A nanobody against an ArsR-type helix-turn-helix protein

An arginine lies on a strand of our target, an HTH ArsR-type domain-containing protein. It offers a partner a positive charge, a long flank to lean against and an accessible backbone. Our binder is a nanobody, with residues numbered sequentially along each chain rather than by an antibody scheme.

The target sequence is: MDQPDFFKCLSDPTRLDILKIVLAQGNVCVCEITEALNLSQPKISRHLALLRNLSILLDQRKGQWVYYRLNPELPEWANAVLNIIAAQTANSVVGRSDLIQINSCCE

The starting binder is: QVQLQESGGGLVQPGGSLRLSCAASGFTSSIVSERWYRQAPGEEREFVAFIWVGSGITNYADSVKGRFTISRDNGKNTLYLQMNSLKPEDTAVYFCVAEDRDWKDSWGQGTQVTVSS

Computed backbone of the complex, before any changes:
């Protein structure tokens, strides 16, 4: 992964918020992200596609829902950057554990 | 392919501490994240803490923030939960859970934690 592309992808406030949710909560579906950020699903899905295309997030379809998680094979420099971002998330809404409910809005 | 074994539960007085362990065996290199859940009698299972294996990023339920610490020894494939300042509300069976590269969860059998004066 090219470092400029990585940082360019992270420079958008919506993509950064999506990434913070995934970092804090693990395996999440698109509906949980739209609910957490109070944004339309088409807007969220467009941003998720950008994060997936750079392999920052991985996806899997389960029934009618698509789930996302952090790519476990990210290079160490990318993990180090994400660690810094996650450490600052403790003071934001995306760090709340109650944003992920087992089987709440997705199967 | 991943098997999990919890240990370290027991009876402790309020304000006390316990350290739970969760030893993973089998295809442990496939584990991408781990977490702790707990369940009290007659209640639904509750999220406690989460850790990404590669990055080490963690998160906690609001009810345990500042009191519990999740950690992992990658060399031993062992997950830990350090529980400090324990309260009667923390009484539950605690389960460790691992998610693998195939998006499948493996659950341990649970260990009982009882906080009682």
């Amino acid at each position: 992964m090219d470092q400029p592309d990585f940082f360019k992808c992270l420079s958008d406030p919506t993509r950064l918020d999506i990434l913070k949710i995934v970092l804090a909560q693990g395996n999440v579906c698109v509906c949980e992200i739209t609910e957490a950020l109070n944004l339309s699903q088409p807007k969220i899905s467009r941003h998720l596609a950008l994060l997936r295309n750079l392999s920052i997030l991985l996806d899997q379809r389960k029934g009618q829902w698509v789930y996302y998680r952090l790519n476990p094979e990210l290079p160490e420099w990318a993990n180090a950057v994400l660690n810094i971002i996650a450490a600052q998330t403790a003071n934001s809404v995306v760090g709340r554990s109650d944003l992920i409910q087992i089987n709440s809005c997705c199967e | 392919q991943v098997q999990l074994q919890e240990s370290g539960g027991g009876l402790v007085q309020p304000g006390g501490s316990l350290r739970l362990s969760c030893a993973a065996s089998g295809f442990t290199s496939s584990i991408v994240s781990e977490r702790w859940y707990r369940q009290a009698p007659g209640e639904e299972r509750e999220f406690v803490a989460f850790i990404w294996v590669g990055s080490g990023i963690t998160n906690y339920a609001d009810s345990v923030k500042g009191r519990f610490t999740i950690s992992r020894d990658n060399g031993k494939n062992t997950l830990y939960l350090q529980m400090n300042s324990l309260k009667p509300e923390d009484t539950a069976v605690y389960f460790c859970v691992a998610e693998d590269r195939d998006w499948k969860d493996s659950w341990g059998q649970g260990t009982q934690v009882t906080v009682s004066s």

That arginine is the target's R69. At the start, the binder's CDR3 loop meets it and the neighbouring strands, while CDR2 lies against the target's V22 to G26 and the helix bearing N79 to A86. Every structure and every effect on binding here comes from computation, not experiment. Each round edits the baseline, meaning the best design so far.

1. How does D102→L alter the way the binder recognises the target? Predicted recognition worsens sharply. D102, in CDR3, only grazes the target's Q60 and R69, yet with leucine the model cannot place the binder reliably. Such light contact does not explain the loss; perhaps the aspartate helps shape the loop. The starting design remains the baseline.

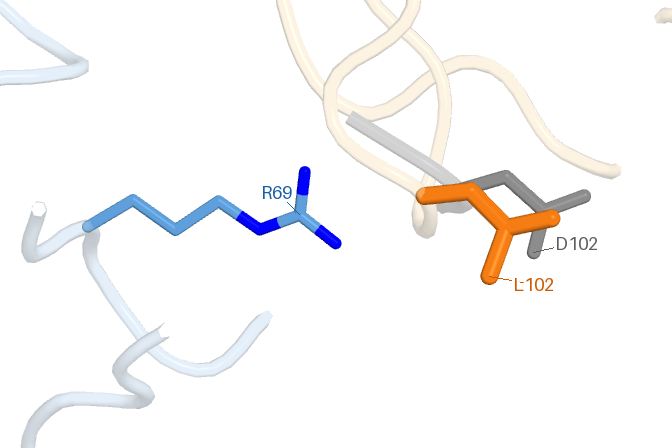
D102→L on the baseline pose near the target's R69, with the old side chain gray, the new one orange and target residues blue. Dashes in these pictures mark polar contacts in a single prediction; the text follows the consensus of the predictions, so the two can differ.

2. Which word fits the binding of the D100→L variant, stronger or weaker? Stronger, by prediction. This CDR3 position hydrogen-bonds to the target's R69 through its backbone, which leucine does just as aspartate did. Elsewhere, the binder's V32 now leans on R69, and the backbones of its Y60 and D62 bond to the target's S97. The benefit therefore seems indirect, perhaps from how the loop settles. L100 joins the baseline.

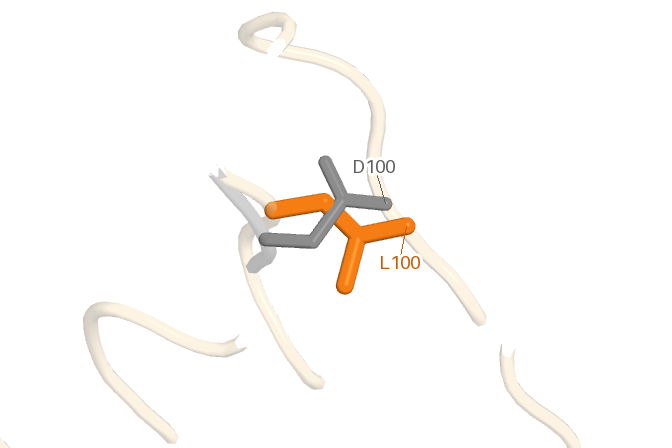
D100→L, with no target residue near enough to be drawn.

3. What change in predicted affinity follows from W103→T? It falls steeply. The CDR3 tryptophan spreads across the target's N27, L58 to Q60, K62 and Y67 to R69, and its backbone bonds to K62. With threonine, no dependable complex emerges. A small, branched side chain presumably cannot cover so broad a surface, and W103 stays.

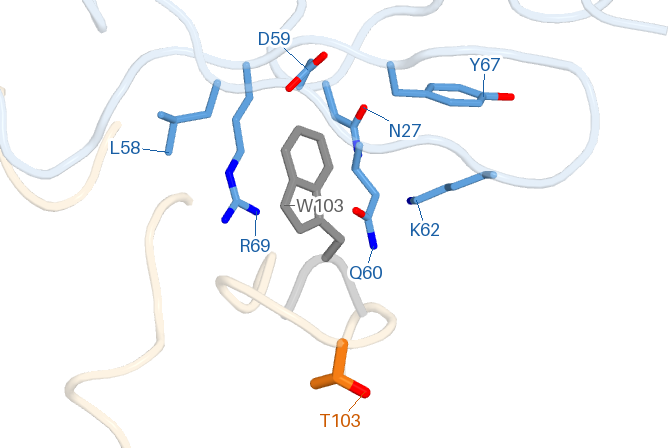
W103→T on the baseline pose, among the target's N27, L58, Q60, K62, Y67 and R69.

4. May I ask whether W52→Y is bad news for binding? It is neither good nor bad: the prediction is about level. In CDR2, tryptophan rests against the target's V22, G26, R69 and L70 and hydrogen-bonds to the backbone of L23. Tyrosine bonds instead to the backbones of V22 and G26, while touching L23, G26 and L70. The binder's I57 gains contact with L23, but the bonds to the target's S97 disappear. One aromatic hydrogen-bond donor seems able to replace another, and the baseline keeps W52.

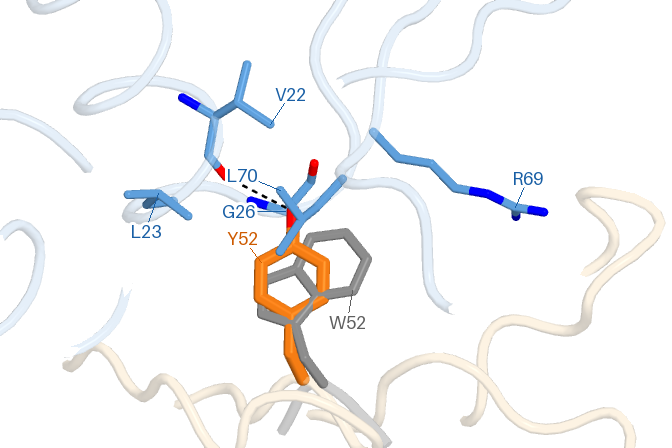
W52→Y beside the target's V22, L23, G26, R69 and L70.

5. Does F50→S + W52→Y undermine what the baseline already does well? No, it builds on it, and predicted binding improves. In CDR2, F50 lay against the target's G26, whereas serine bonds to the backbone of L23; Y52 bonds to the backbone of V22 and nestles against L23 and L70. The binder shifts, bringing its R35 to the target's A24 backbone and Q25, and its Y37 to Q25. Its V32 leaves R69 and P72, and its S55 loses a bond to N83. Since tyrosine alone was neutral, serine appears to make the difference, at least alongside Y52, perhaps by making room for the shift. Both edits carry forward.

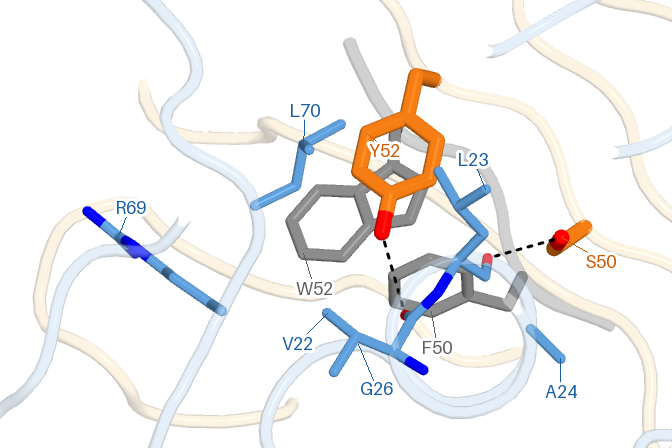
F50→S + W52→Y near the target's V22, L23, A24, G26, R69 and L70.

6. What does N59→E do to recognition of the target? Predicted recognition becomes far poorer. N59, in CDR2, now just brushes the target's K20, L23, A24, A86 and V94, and the glutamate variant finds no convincing placement. Despite the lysine, this patch is mostly nonpolar, so burying a charge here is probably costly. The edit is dropped.

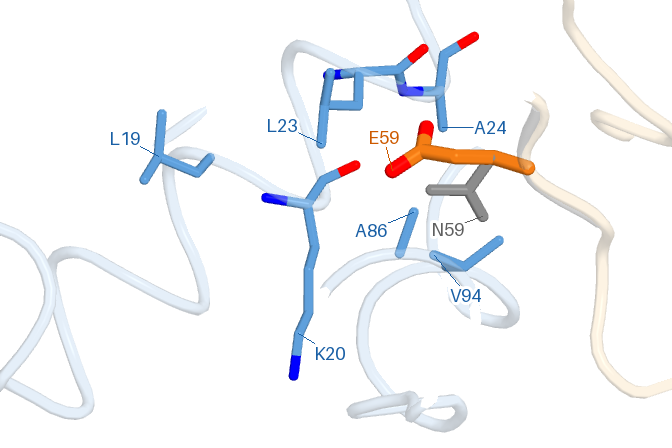
N59→E on the baseline pose, near the target's K20, L23, A24, A86 and V94.

7. Is binding stronger or weaker with Y52→L + L100→D? Much weaker, the model predicts. The binder's Y52 had bonded to the target's V22 backbone, and its L100 to R69; the variant has no trustworthy pose. Leucine lacks both ring and hydroxyl, while D100 reverses an earlier gain. We cannot divide the blame, and neither edit is kept.

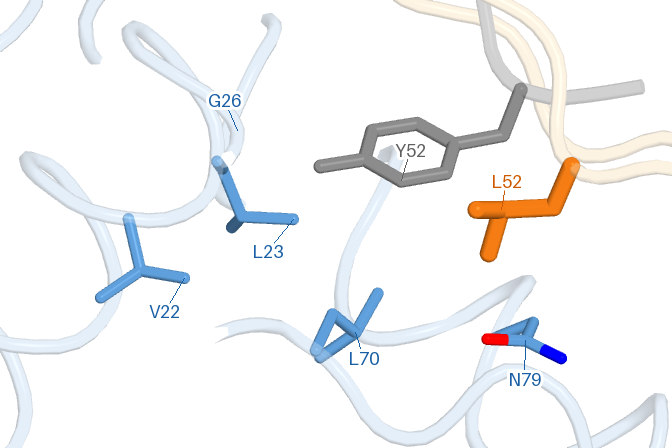
The Y52→L edit beside the target's V22, L23, G26, L70 and N79.

8. How does predicted affinity respond to Y52→N alone? It drops a long way, and the binder's position becomes uncertain. Asparagine can donate a hydrogen bond, but it is probably too short to reach the target's V22 backbone and too polar to replace a ring against L23 and L70. Y52 stays.

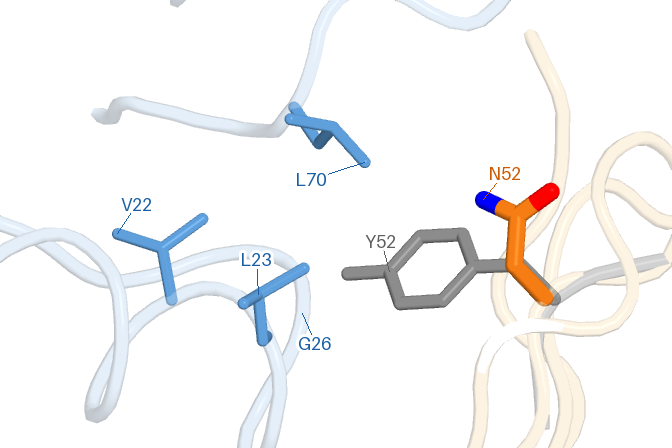
Y52→N on the baseline pose, near the target's V22, L23, G26 and L70.

9. Would you call S50→T + Y52→N bad news for binding? Yes, very bad news in the prediction. T50 keeps no lasting contact where serine bonded to the target's L23, and N52 merely skims L70. The binder moves and recovers some starting contacts, with the target's P72, N83 and A86, but its R35 and Y37 let go of A24 and Q25. Because N52 already fares badly alone, this says little about threonine. The baseline stands.

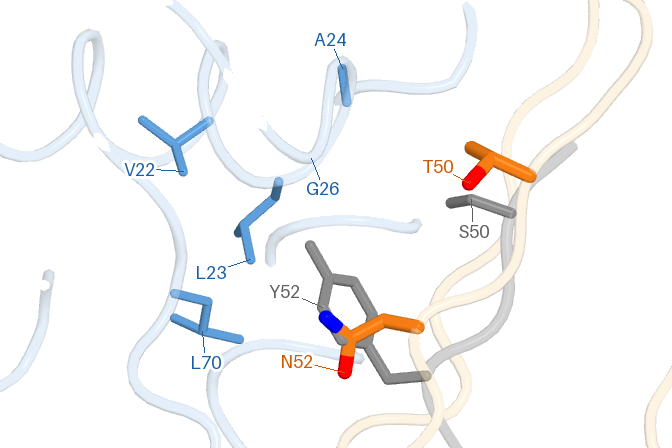
S50→T + Y52→N near the target's V22, L23, A24, G26 and L70.

10. Does S50→D undercut the baseline's hold on the target? Yes, the predicted hold suffers severely. Serine bonded to the backbone of the target's L23, and with aspartate no credible arrangement is found. A likely reason is that a hydroxyl can donate a hydrogen bond to a backbone carbonyl, whereas a carboxylate cannot and is repelled by it. S50 remains.

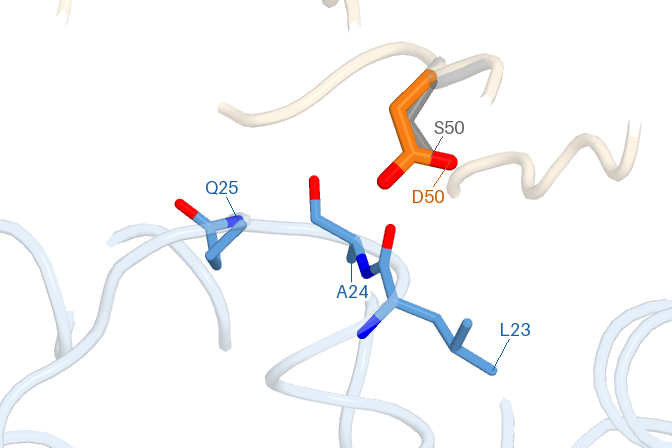
S50→D on the baseline pose, beside the target's L23, A24 and Q25.

11. How is recognition altered by R35→E + G56→T? It is predicted to worsen greatly. R35, in CDR1, bonded to the target's A24 backbone and lay along Q25, while G56, in CDR2, had no persistent contact. The variant cannot be placed with confidence. Glutamate removes a hydrogen-bond donor, and threonine may strain a turn that suits glycine; either could be responsible. Both are discarded.

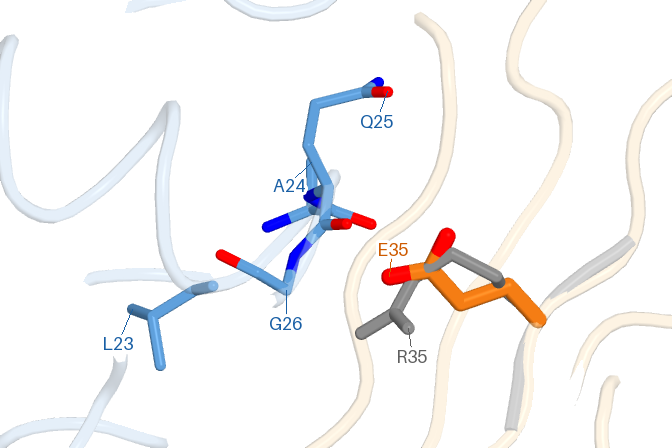
The R35→E edit on the baseline pose, near the target's L23, A24, Q25 and G26.

12. Stronger or weaker: which describes binding after R35→Y + I57→T? Weaker, by a wide predicted margin, with no settled pose. Tyrosine may not reproduce the arginine's bond to the target's A24. In CDR2, threonine offers less nonpolar surface than I57, which rested against the target's L23, N79 and N83. The two effects cannot be separated, and the baseline is unchanged.

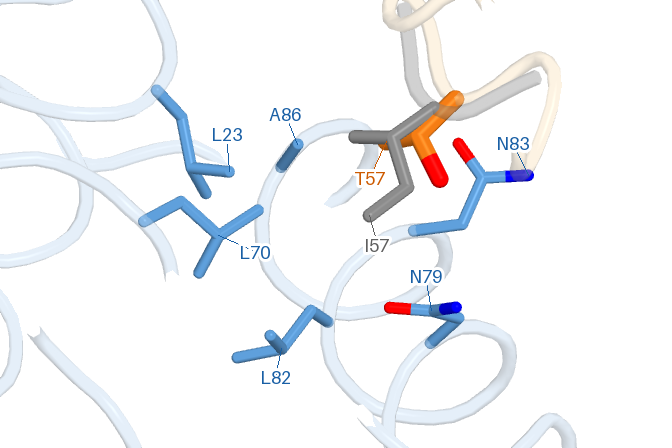
The I57→T edit on the baseline pose, near the target's L23, N79, L82, N83 and A86.

13. Where does predicted affinity go with R101→F? It plunges. This CDR3 arginine bonds through its backbone to the target's R69 and forms a salt bridge with E73. With phenylalanine, the model offers no reliable complex. The backbone bond is possible in principle for either residue, so the lost charge pairing is the likelier cause. R101 is retained.

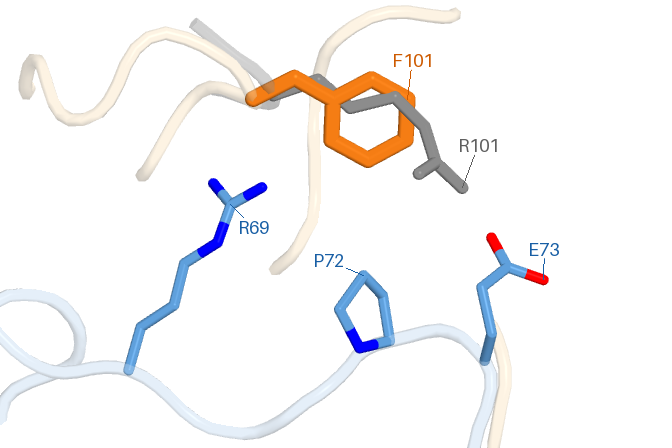
R101→F on the baseline pose, beside the target's R69, P72 and E73.

14. If I may ask, is I57→Y + L100→Y bad news for the binder? Yes, predicted binding is far worse. I57 sat against the target's L23, N79 and N83, and L100 made a backbone bond to R69; the variant has no well-supported pose. A ring at 57 might crowd the target's helix, or one at 100 might disturb CDR3, but neither is tested alone. Neither is adopted.

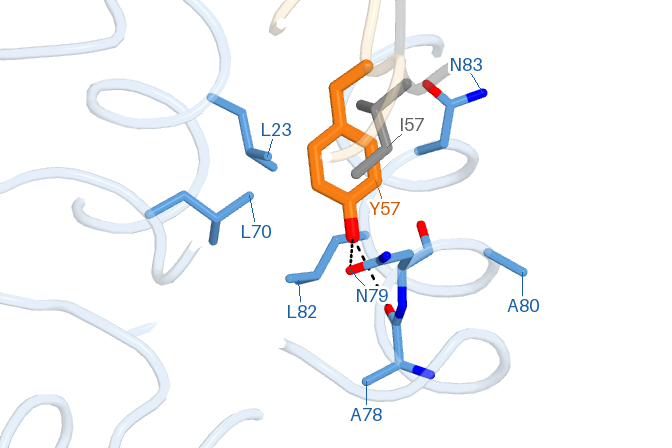
The I57→Y edit near the target's L23, L70, N79, L82 and N83.

15. Does Y52→F undermine the baseline's strengths? Yes, and heavily, according to the model. Phenylalanine still rests against the target's L23 and L70, but without the hydroxyl it cannot bond to the V22 backbone. The binder also loses the bonds from its Y37 to Q25 and its T58 to N83, and the contact of its K65 with T89, though its I57 reaches L82. The hydroxyl apparently helps hold the wider interface in register, so Y52 stays.

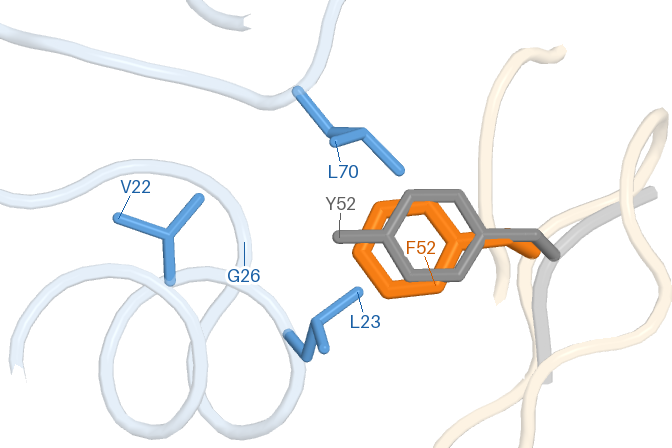
Y52→F beside the target's V22, L23, G26 and L70.

16. How does N59→M change the way the binder recognises the target? Predicted recognition improves. Where asparagine made only glancing contact, methionine settles against the target's K20, L23, A24 and A86. The binder's I57 trades L23 for L82, and its K65 leaves T89. A flexible, nonpolar side chain seems to fill the patch that did not tolerate glutamate. M59 enters the baseline.

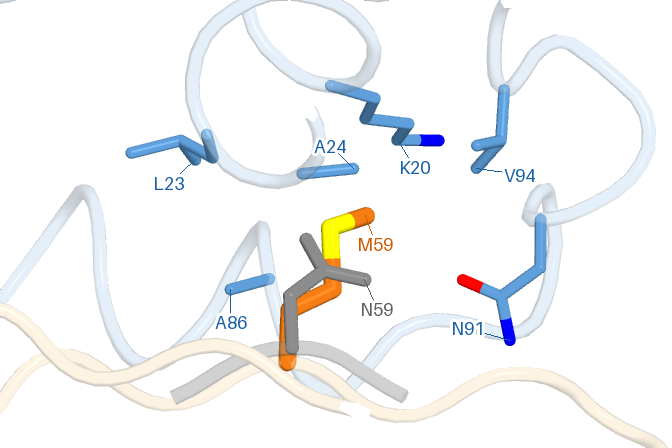
N59→M among the target's K20, L23, A24, A86, N91 and V94.

17. Which word suits binding with W103→H, stronger or weaker? Weaker, and greatly so in the prediction. Tryptophan covers the target's L58 to Q60 and Y67 to R69, with backbone bonds to N27 and K62. Histidine leaves the complex without a dependable pose. Taken with the threonine result, this suggests that a small, polar ring is not enough and the broad indole matters. W103 stays.

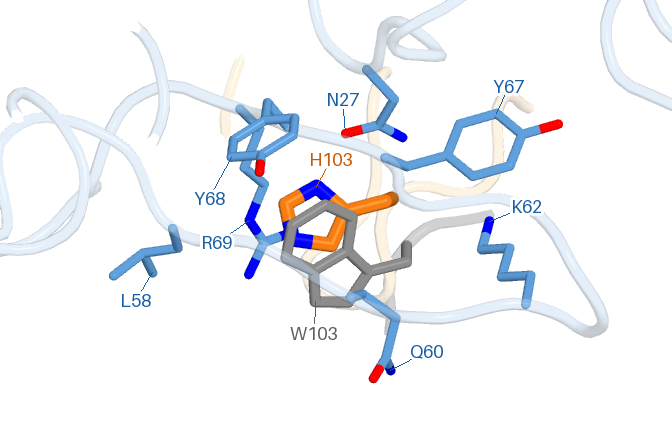
W103→H on the baseline pose, among the target's N27, L58, Q60, K62, Y67, Y68 and R69.

The best design overall comes from round 16 and carries F50→S + W52→Y + N59→M + D100→L. Its interface is modelled with confidence, and it is predicted to bind far better than the starting design.

Its sequence is: QVQLQESGGGLVQPGGSLRLSCAASGFTSSIVSERWYRQAPGEEREFVASIYVGSGITMYADSVKGRFTISRDNGKNTLYLQMNSLKPEDTAVYFCVAELRDWKDSWGQGTQVTVSS

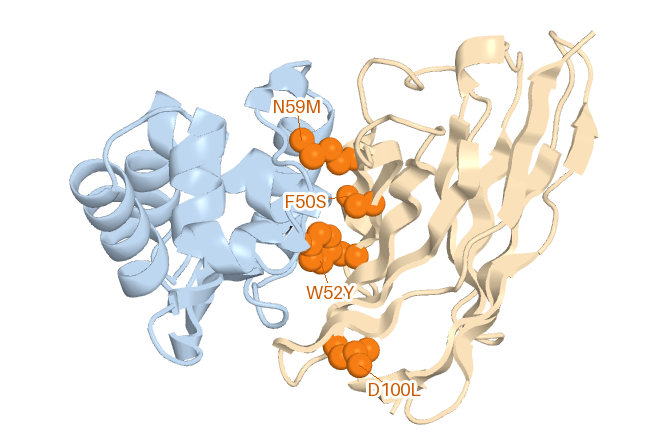
The final complex, with the target pale blue, the binder pale orange and side chains that differ from the start as orange spheres.

So what does this target want from a binder? Along its strands, the predictions favor a broad aromatic side chain, the binder's W103, with R101 nearby to pair with the target's E73. The backbones of binder residues 100 and 101 hold the target's R69. Leucine is preferred to aspartate at 100, while aspartate is preferred to leucine at 102, though direct contacts explain neither choice.

Along the target's V22 to A24, the predictions favor hydrogen-bond donors aimed at the backbone: tyrosine at binder position 52, a small serine at 50 and probably arginine at 35. Against the neighbouring helical surface they favor nonpolar side chains, with methionine at 59 and isoleucine at 57. R35 and I57 are less certain, having been changed only in paired edits.

The changes they disfavor are a negative charge at 50 or 59, a smaller side chain at 103, loss of the positive charge at 101, and anything at 52 that gives up either the ring or the hydrogen-bond donor.